# Reading a minibinder's interface with toxin CcdB

A phenylalanine near the C-terminus of CcdB, a toxin from Caulobacteraceae, sits among side chains from a loop and two helices of a 67-residue minibinder. The structures and binding effects described here are all computed, and only experiments could confirm them.

Target sequence: MIRQYDVFNNPGASTRAKVPYVVVLQSHLFEALPTVVIAPLMRLEQSARASKVLVEVEFAGEGLVVNAAFLSHIEHRELGRSRGSLAAYEDDIRRAIDRLFTGF

Starting binder: SGDEPLPMTEEGLQLAGKVAAELLRSPKYPGLFDKFYAGDPSSEEEFKELWKDVRAEVWKRLKERAQ

Here is the predicted structure of the unmutated complex.
Amino acid sequence: MIRQYDVFNNPGASTRAKVPYVVVLQSHLFEALPTVVIAPLMRLEQSARASKVLVEVEFAGEGLVVNAAFLSHIEHRELGRSRGSLAAYEDDIRRAIDRLFTGF
Amino acid sequence: SGDEPLPMTEEGLQLAGKVAAELLRSPKYPGLFDKFYAGDPSSEEEFKELWKDVRAEVWKRLKERAQ
């Protein structure tokens, strides 16, 4: 069962070094082919965090950044096992999405 | 239109995810992920432009669905 804010290994092998994980923002279970909306958890240098759409998190003992500006939409079957949850960061993540949706 | 806030709904978020991925693969924003990852200062303005395009296109699709 995939829940909102569940974290998975990045299914994209070519980006996995920079983006070790993805976080589910929304699951669309009632489509003919179930899909999810995801955002990347990125490894960033300390100097790269000027954006209001970035959410700094700690996950699996590592400091990472959720970048809501890089939303994507993929099939549910591309995800493996849940590695944990970012539900504790829900308010921060929702505020970042709201900034994108409102234009500031 | 493109200046209006997107709705924080399931459909709004789903379309935003689809459109953002499409635009990031397009030739309009070449290398934006890599520029952002490297800390290139131009990437912030490109992110703002990307999301103006995302909002405009999502509104276009929402209006088409309502027709």
């Amino acid at each position: 069962m995939i829940r909102q804010y569940d974290v998975f290994n990045n299914p994209g092998a070519s980006t996995r070094a920079k983006v070790p994980y993805v976080v589910v923002l929304q699951s669309h279970l009632f489509e003919a082919l179930p899909t999810v909306v995801i955002a990347p958890l990125m490894r960033l240098e300390q100097s790269a965090r000027a954006s209001k759409v970035l959410v700094e998190v700690e996950f699996a003992g590592e400091g990472l950044v959720v970048n809501a500006a890089f939303l994507s939409h993929i099939e549910h079957r591309e995800l493996g096992r849940s590695r944990g949850s970012l539900a504790a960061y829900e308010d921060d993540i929702r505020r970042a999405i709201d900034r994108l949706f409102t234009g500031f | 239109s493109g200046d209006e806030p997107l709705p924080m709904t399931e459909e709004g978020l789903q379309l935003a995810g689809k459109v953002a991925a499409e635009l990031l693969r397009s030739p309009k924003y070449p290398g934006l992920f890599d520029k952002f990852y490297a800390g290139d200062p131009s990437s912030e303005e490109e992110f703002k432009e990307l999301w103006k395009d995302v909002r405009a296109e999502v509104w276009k699709r929402l209006k088409e669905r309502a027709q």

Each round mutates the template, the best binder so far, and is compared with it. Mutations carry forward only when they improve the prediction.

## Helices 1 and 2

Q: Binder Gly17, in helix 1, only grazes target Leu71, Ser72 and His73. What does glycine 17 to alanine do in round 1?

A: Computed binding goes up, and this design becomes the template. Ala17 rests against target Val37, Leu71 and Ser72, so its methyl group may fill a small gap in this design.

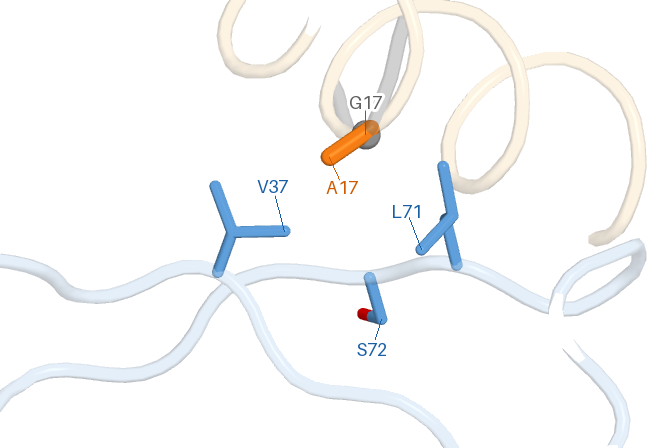
Glycine 17 to alanine, with the old residue in gray, the new in orange, and target Val37, Leu71 and Ser72 in blue. Here and below, any dashes link polar atoms that lie close in one sampled model; the discussion ignores those that don't recur across predictions.

Q: Round 2 changes tyrosine 37 to lysine and alanine 38 to asparagine in helix 2. The tyrosine touches target Lys18 and Arg43 and hydrogen-bonds to the Arg43 backbone; the alanine has no steady contact. What follows?

A: The design comes out far behind in the prediction, with no reliable placement on the target. Lysine may be repelled by those positive neighbours, though this round cannot separate the mutations.

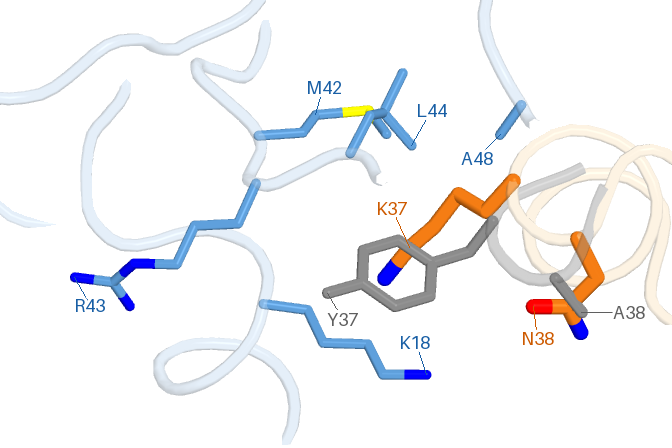
Tyrosine 37 to lysine and alanine 38 to asparagine, with target Lys18, Met42, Arg43 and Leu44.

Q: The binder's own Lys18 lies against target His73. How does lysine 18 to glutamate fare in round 3?

A: Predicted binding holds about level. Glutamate keeps the contact, suggesting that charge matters little here.

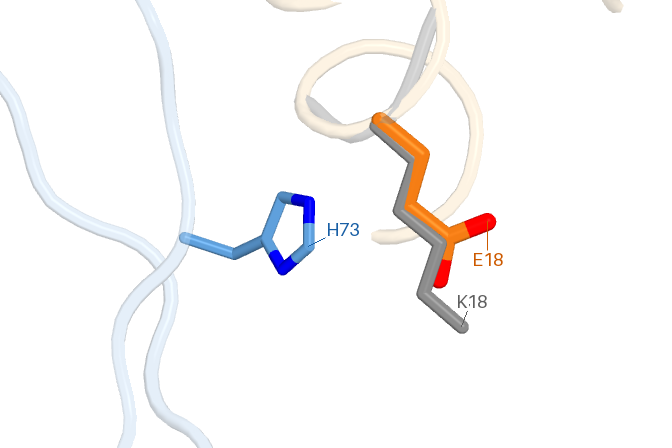
Lysine 18 to glutamate beside target His73.

## The hydrophobic centre and its rim

Q: Round 4 pairs methionine 8 to leucine, in the N-terminal loop, with phenylalanine 47 to leucine, in helix 3. The methionine touches target Ile97 and Phe101; the phenylalanine touches target Ala50, Ala69, Phe70 and Phe104. What is the result?

A: This design is expected to be a stronger binder, and both mutations enter the template. Leu8 adds target Asp98, Leu47 gives up target Ala50, and binder Tyr37 gains target Met42. Leucine may fit these largely nonpolar surfaces better, but neither mutation can take sole credit.

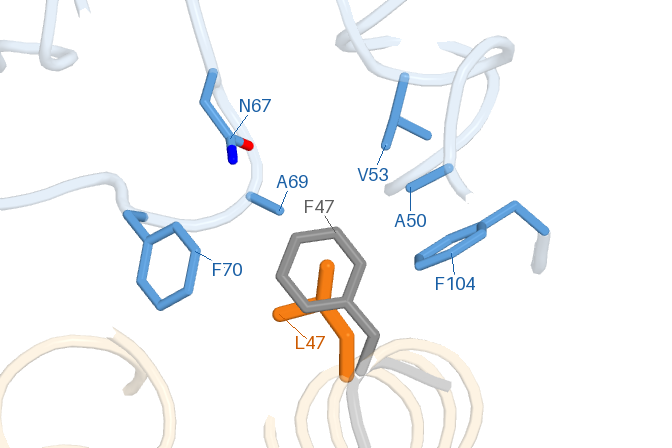
Phenylalanine 47 to leucine among target Ala50, Ala69, Phe70 and Phe104.

Q: Binder Ala17 meets target Val37 and Ser72, and binder Lys18 meets target His73. What comes of alanine 17 to leucine with lysine 18 to tyrosine in round 5?

A: Computed binding goes down sharply. The binder shifts, putting Leu17 against target Leu25, Leu71 and Ile97, and Tyr18 against target Leu33. Hydrogen bonds to target Phe101 and Gln26 are lost, although one forms to Arg94. The larger side chains probably do not fit the original arrangement.

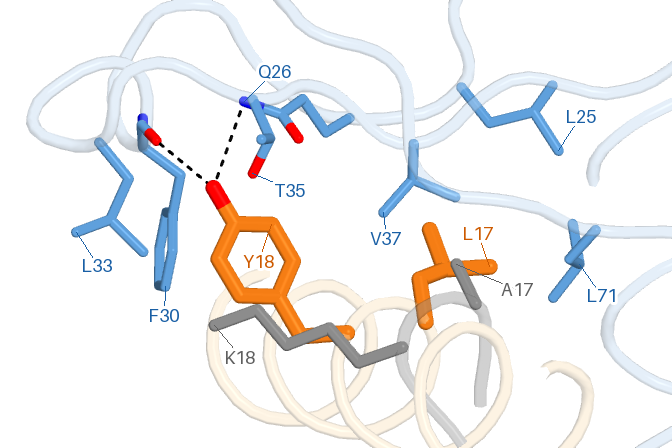
Alanine 17 to leucine and lysine 18 to tyrosine, with the old binder overlaid on the new pose near target Leu25, Leu33, Val37 and Leu71.

Q: Round 6 tries alanine 38 to asparagine alone, at a position with no lasting target contact. What happens?

A: The prediction barely moves. Asparagine also finds no partner, and a few contacts elsewhere lapse. This points to the lysine at binder position 37 as the problem in round 2.

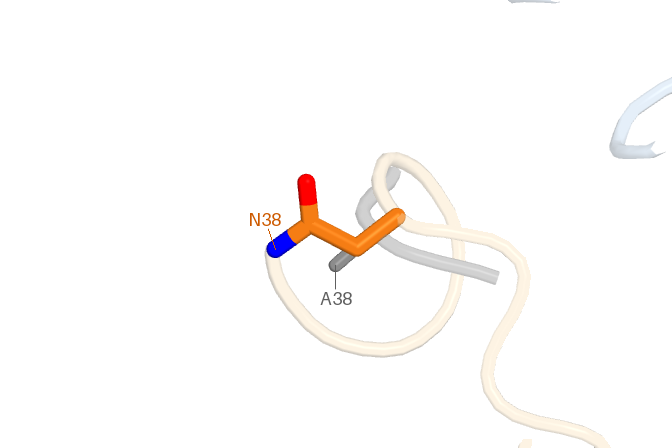
Alanine 38 to asparagine, with no target residue near enough to draw.

## The N-terminal loop and the helical face

Q: Round 7 combines leucine 6 to tyrosine with tyrosine 37 to valine. Binder Leu6 lies on target Phe101, their backbones hydrogen-bonded; binder Tyr37 touches target Lys18, Met42 and Arg43 and bonds to the Arg43 backbone. How does the design respond?

A: It is expected to be a much weaker binder. Tyr6 loses the Phe101 contacts and merely brushes target Asp98, while Val37 reaches only target Lys18. Either loss could explain the drop.

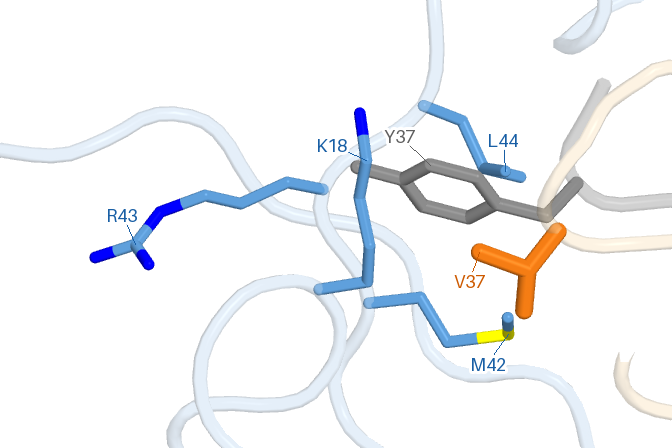
Tyrosine 37 to valine near target Lys18, Met42, Arg43 and Leu44.

Q: Round 8 makes leucine 6 to methionine, against target Phe101, and glutamate 10 to leucine, where the glutamate touches target Gln26 and bonds to it through the backbone. What is the effect?

A: The pair is predicted to weaken binding. Met6 preserves the Phe101 contacts, while Leu10 touches target Gln26 and Phe30 without the hydrogen bond, and binder Phe33 leaves target Lys18. Losing a polar residue at position 10 may be the cost, but methionine could contribute.

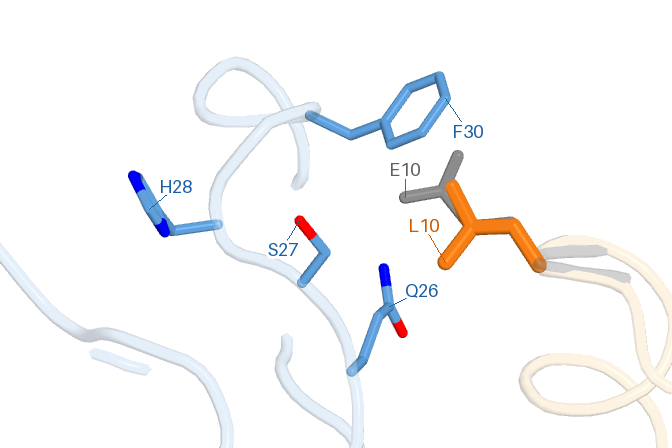
Glutamate 10 to leucine beside target Gln26, Ser27, His28 and Phe30.

Q: Binder Leu8 contacts target Ile97, Asp98 and Phe101; binder Phe33 contacts target Lys18, Val19, Met42 and Phe70. What do leucine 8 to tyrosine and phenylalanine 33 to serine do in round 9?

A: Computed binding is essentially unchanged. Ser33 retains only target Phe70, and binder Asp34 loses its salt bridge to target Lys18. However, Tyr8 adds target Arg94, and binder Tyr37 gains target Val19 and Phe70, perhaps compensating.

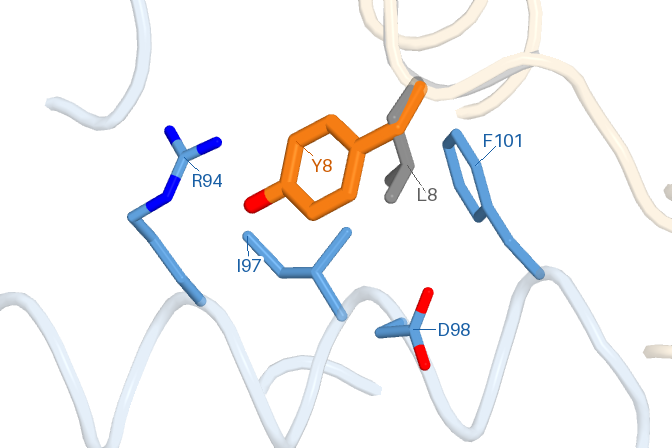
Leucine 8 to tyrosine with target Arg94, Ile97, Asp98 and Phe101.

Q: Round 10 changes alanine 21 to tyrosine and glycine 39 to glutamine. The alanine sits on target Ser72, and the glycine, in a loop, skims target Arg49. Where does this design stand?

A: It roughly ties with the template in the prediction. Tyr21 adds target His73, while Gln39 makes only glancing contacts. The extra bulk probably stays largely exposed.

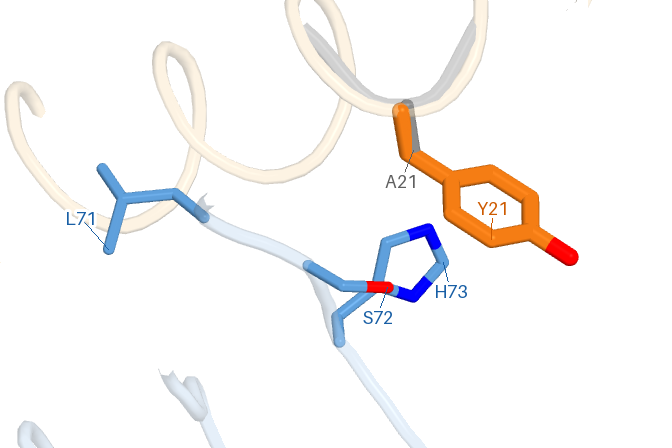
Alanine 21 to tyrosine near target Leu71, Ser72 and His73.

Q: Binder Leu6 touches target Phe101 and bonds to its backbone, and binder Leu32 touches target Phe70. What about leucine 6 to proline with leucine 32 to glutamate in round 11?

A: Computed binding goes down. Both residues still touch their partners, but proline has no backbone NH to donate, and the hydrogen bond disappears. That loss, or a charge beside target Phe70, may be responsible.

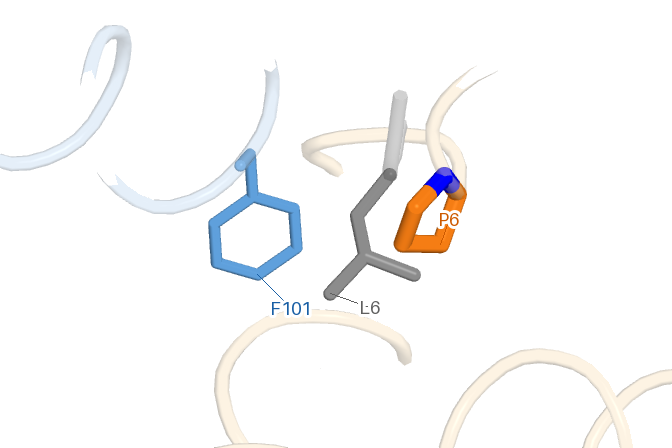
Leucine 6 to proline beside target Phe101.

## Helix 3 and its neighbours

Q: Round 12 brings proline 41 to lysine and glutamate 44 to asparagine. The proline has no steady partner, and the glutamate touches target Arg49 and Ala50. What happens?

A: Expected binding stays about the same. Neither new residue holds a target contact, so this end of helix 3 seems to contribute little.

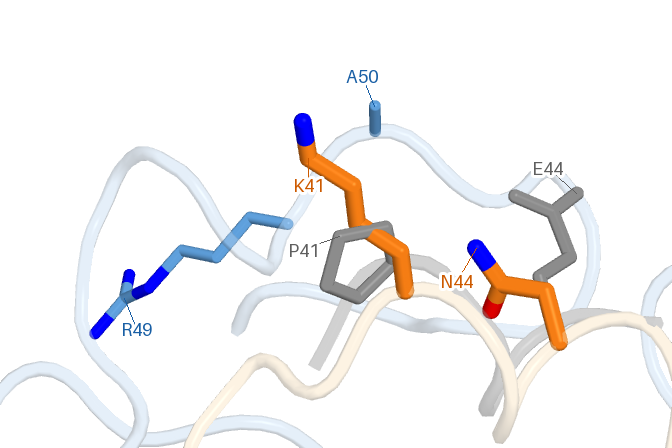
Glutamate 44 to asparagine and proline 41 to lysine, with target Arg49 and Ala50.

Q: Binder Trp51 touches target Ala69, Leu71, Leu100, Phe101 and Phe104 and hydrogen-bonds to the Ala69 backbone. How does round 13 fare with tryptophan 51 to tyrosine, plus leucine 32 to glutamine against target Phe70?

A: It falls far behind in the prediction. Tyr51 keeps the hydrogen bond but touches only target Ala69 and Leu100, and Gln32 scarcely reaches target Phe70. Reduced nonpolar packing at one or both positions is the likely cause.

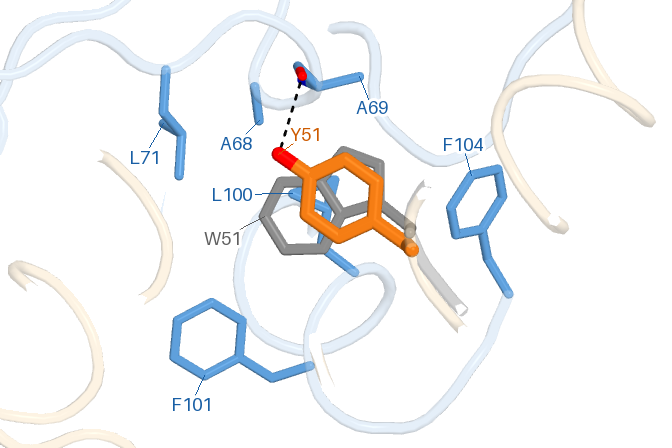
Tryptophan 51 to tyrosine among target Ala69, Leu71, Leu100, Phe101 and Phe104.

Q: Binder Ala17 rests on target Val37 and Ser72. What does alanine 17 to glycine do in round 14?

A: Predicted binding hardly changes, and the template keeps alanine. Glycine makes only faint contacts. The advantage seen in round 1 may depend on the rest of the binder; the contacts do not explain the difference.

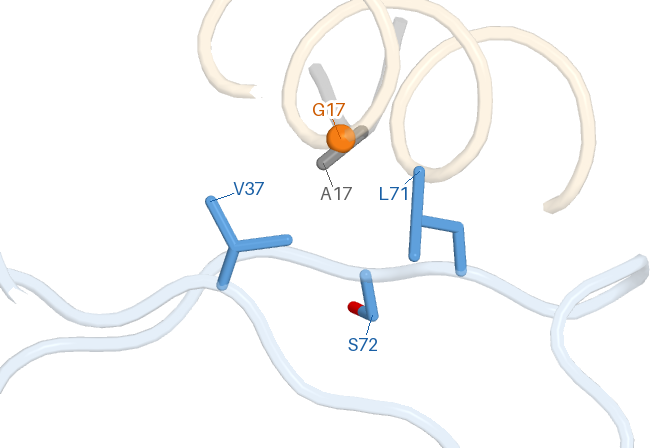
Alanine 17 to glycine near target Val37, Leu71 and Ser72.

Q: Round 15 joins glycine 12 to alanine with leucine 47 to isoleucine. The glycine grazes target Phe101, and the leucine contacts target Ala69, Phe70 and Phe104. What is the outcome?

A: The design comes out ahead in the prediction and becomes the template. Ala12 still only grazes target Phe101, and Ile47 keeps target Phe70 and Phe104. Helix 2 gains contacts with target Asn67 and Leu44, while binder Glu10 loses its bond to target Gln26. Alanine may steady helix 1, or isoleucine may adjust the fit, but neither is tested alone.

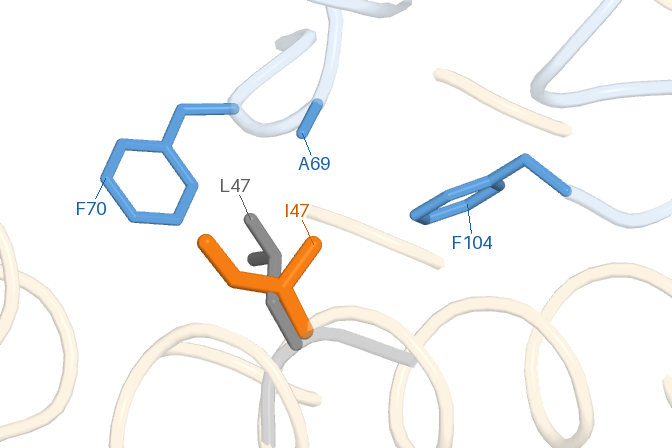
Leucine 47 to isoleucine with target Ala69, Phe70 and Phe104.

Q: Binder Trp51 fills the pocket between target Ala69 and Phe101, while binder Arg55 touches Phe101 and hydrogen-bonds to the target Leu100 backbone. What follows from tryptophan 51 to leucine and arginine 55 to leucine in round 16?

A: These mutations are predicted to weaken binding greatly. Leu51 reaches only target Ala69 and Leu100, Leu55 stays on target Phe101, and neither bonds to the target backbone. Hydrophobicity alone appears insufficient here.

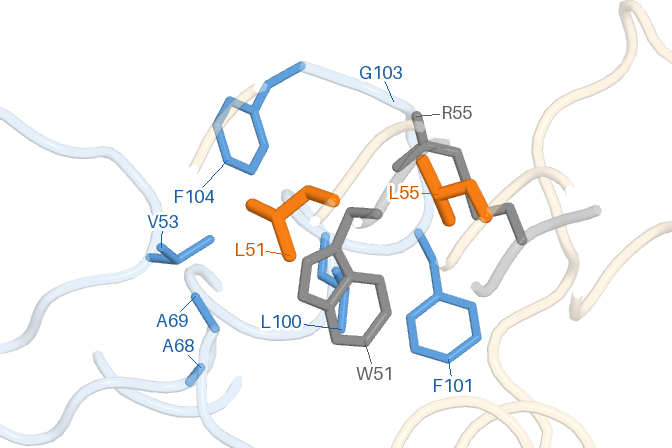
Tryptophan 51 to leucine and arginine 55 to leucine near target Ala69, Leu100, Phe101 and Phe104.

Q: Round 17 makes leucine 24 to methionine, against target Phe70, and tyrosine 37 to phenylalanine. The tyrosine touches target Lys18, Arg43 and Leu44 and bonds to the Arg43 backbone. What results?

A: Computed binding stays about even, so the template stands. Both new residues keep the same packing partners, though the hydrogen bond is gone. The ring at position 37 probably matters more than its hydroxyl.

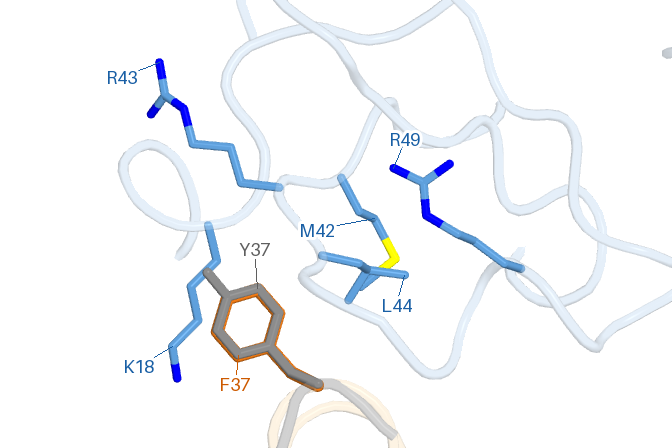
Tyrosine 37 to phenylalanine beside target Lys18, Met42, Arg43 and Leu44.

## The whole interface

The best design comes from round 15 and is expected to be a far stronger binder than the start. It carries methionine 8 to leucine, glycine 12 to alanine, glycine 17 to alanine and phenylalanine 47 to isoleucine.

Final binder: SGDEPLPLTEEALQLAAKVAAELLRSPKYPGLFDKFYAGDPSSEEEIKELWKDVRAEVWKRLKERAQ

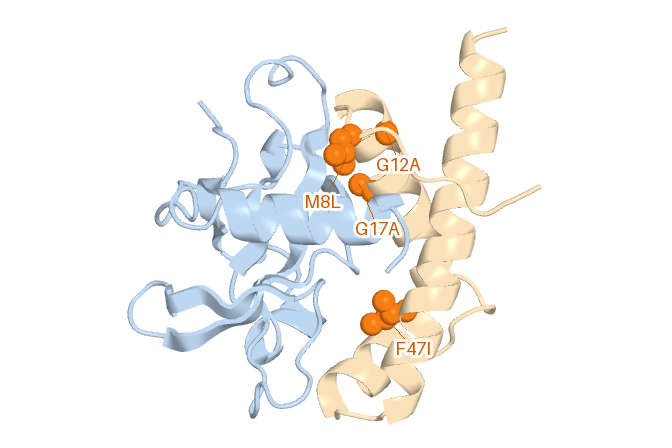
The final complex, with the target in pale blue, the binder in pale orange, and side chains that differ from the start as orange spheres.

The predictions favor a binder that surrounds target Phe101 and covers target Phe70 with nonpolar side chains. On the binder, they favor tryptophan at 51 alongside arginine at 55, a residue at 6 that keeps its backbone hydrogen bond, and an aromatic ring at 37. Leucine at 8, isoleucine at 47 and small residues at 12 and 17 complete the preferred set, though most of this evidence comes from paired mutations.

Binder positions 21, 38, 39, 41 and 44 tolerate the changes tried. The predictions disfavor designs with lysine or valine at 37, a smaller residue at 51, added bulk at 17 and 18 together, proline or tyrosine at 6, or leucine at 10 paired with methionine at 6.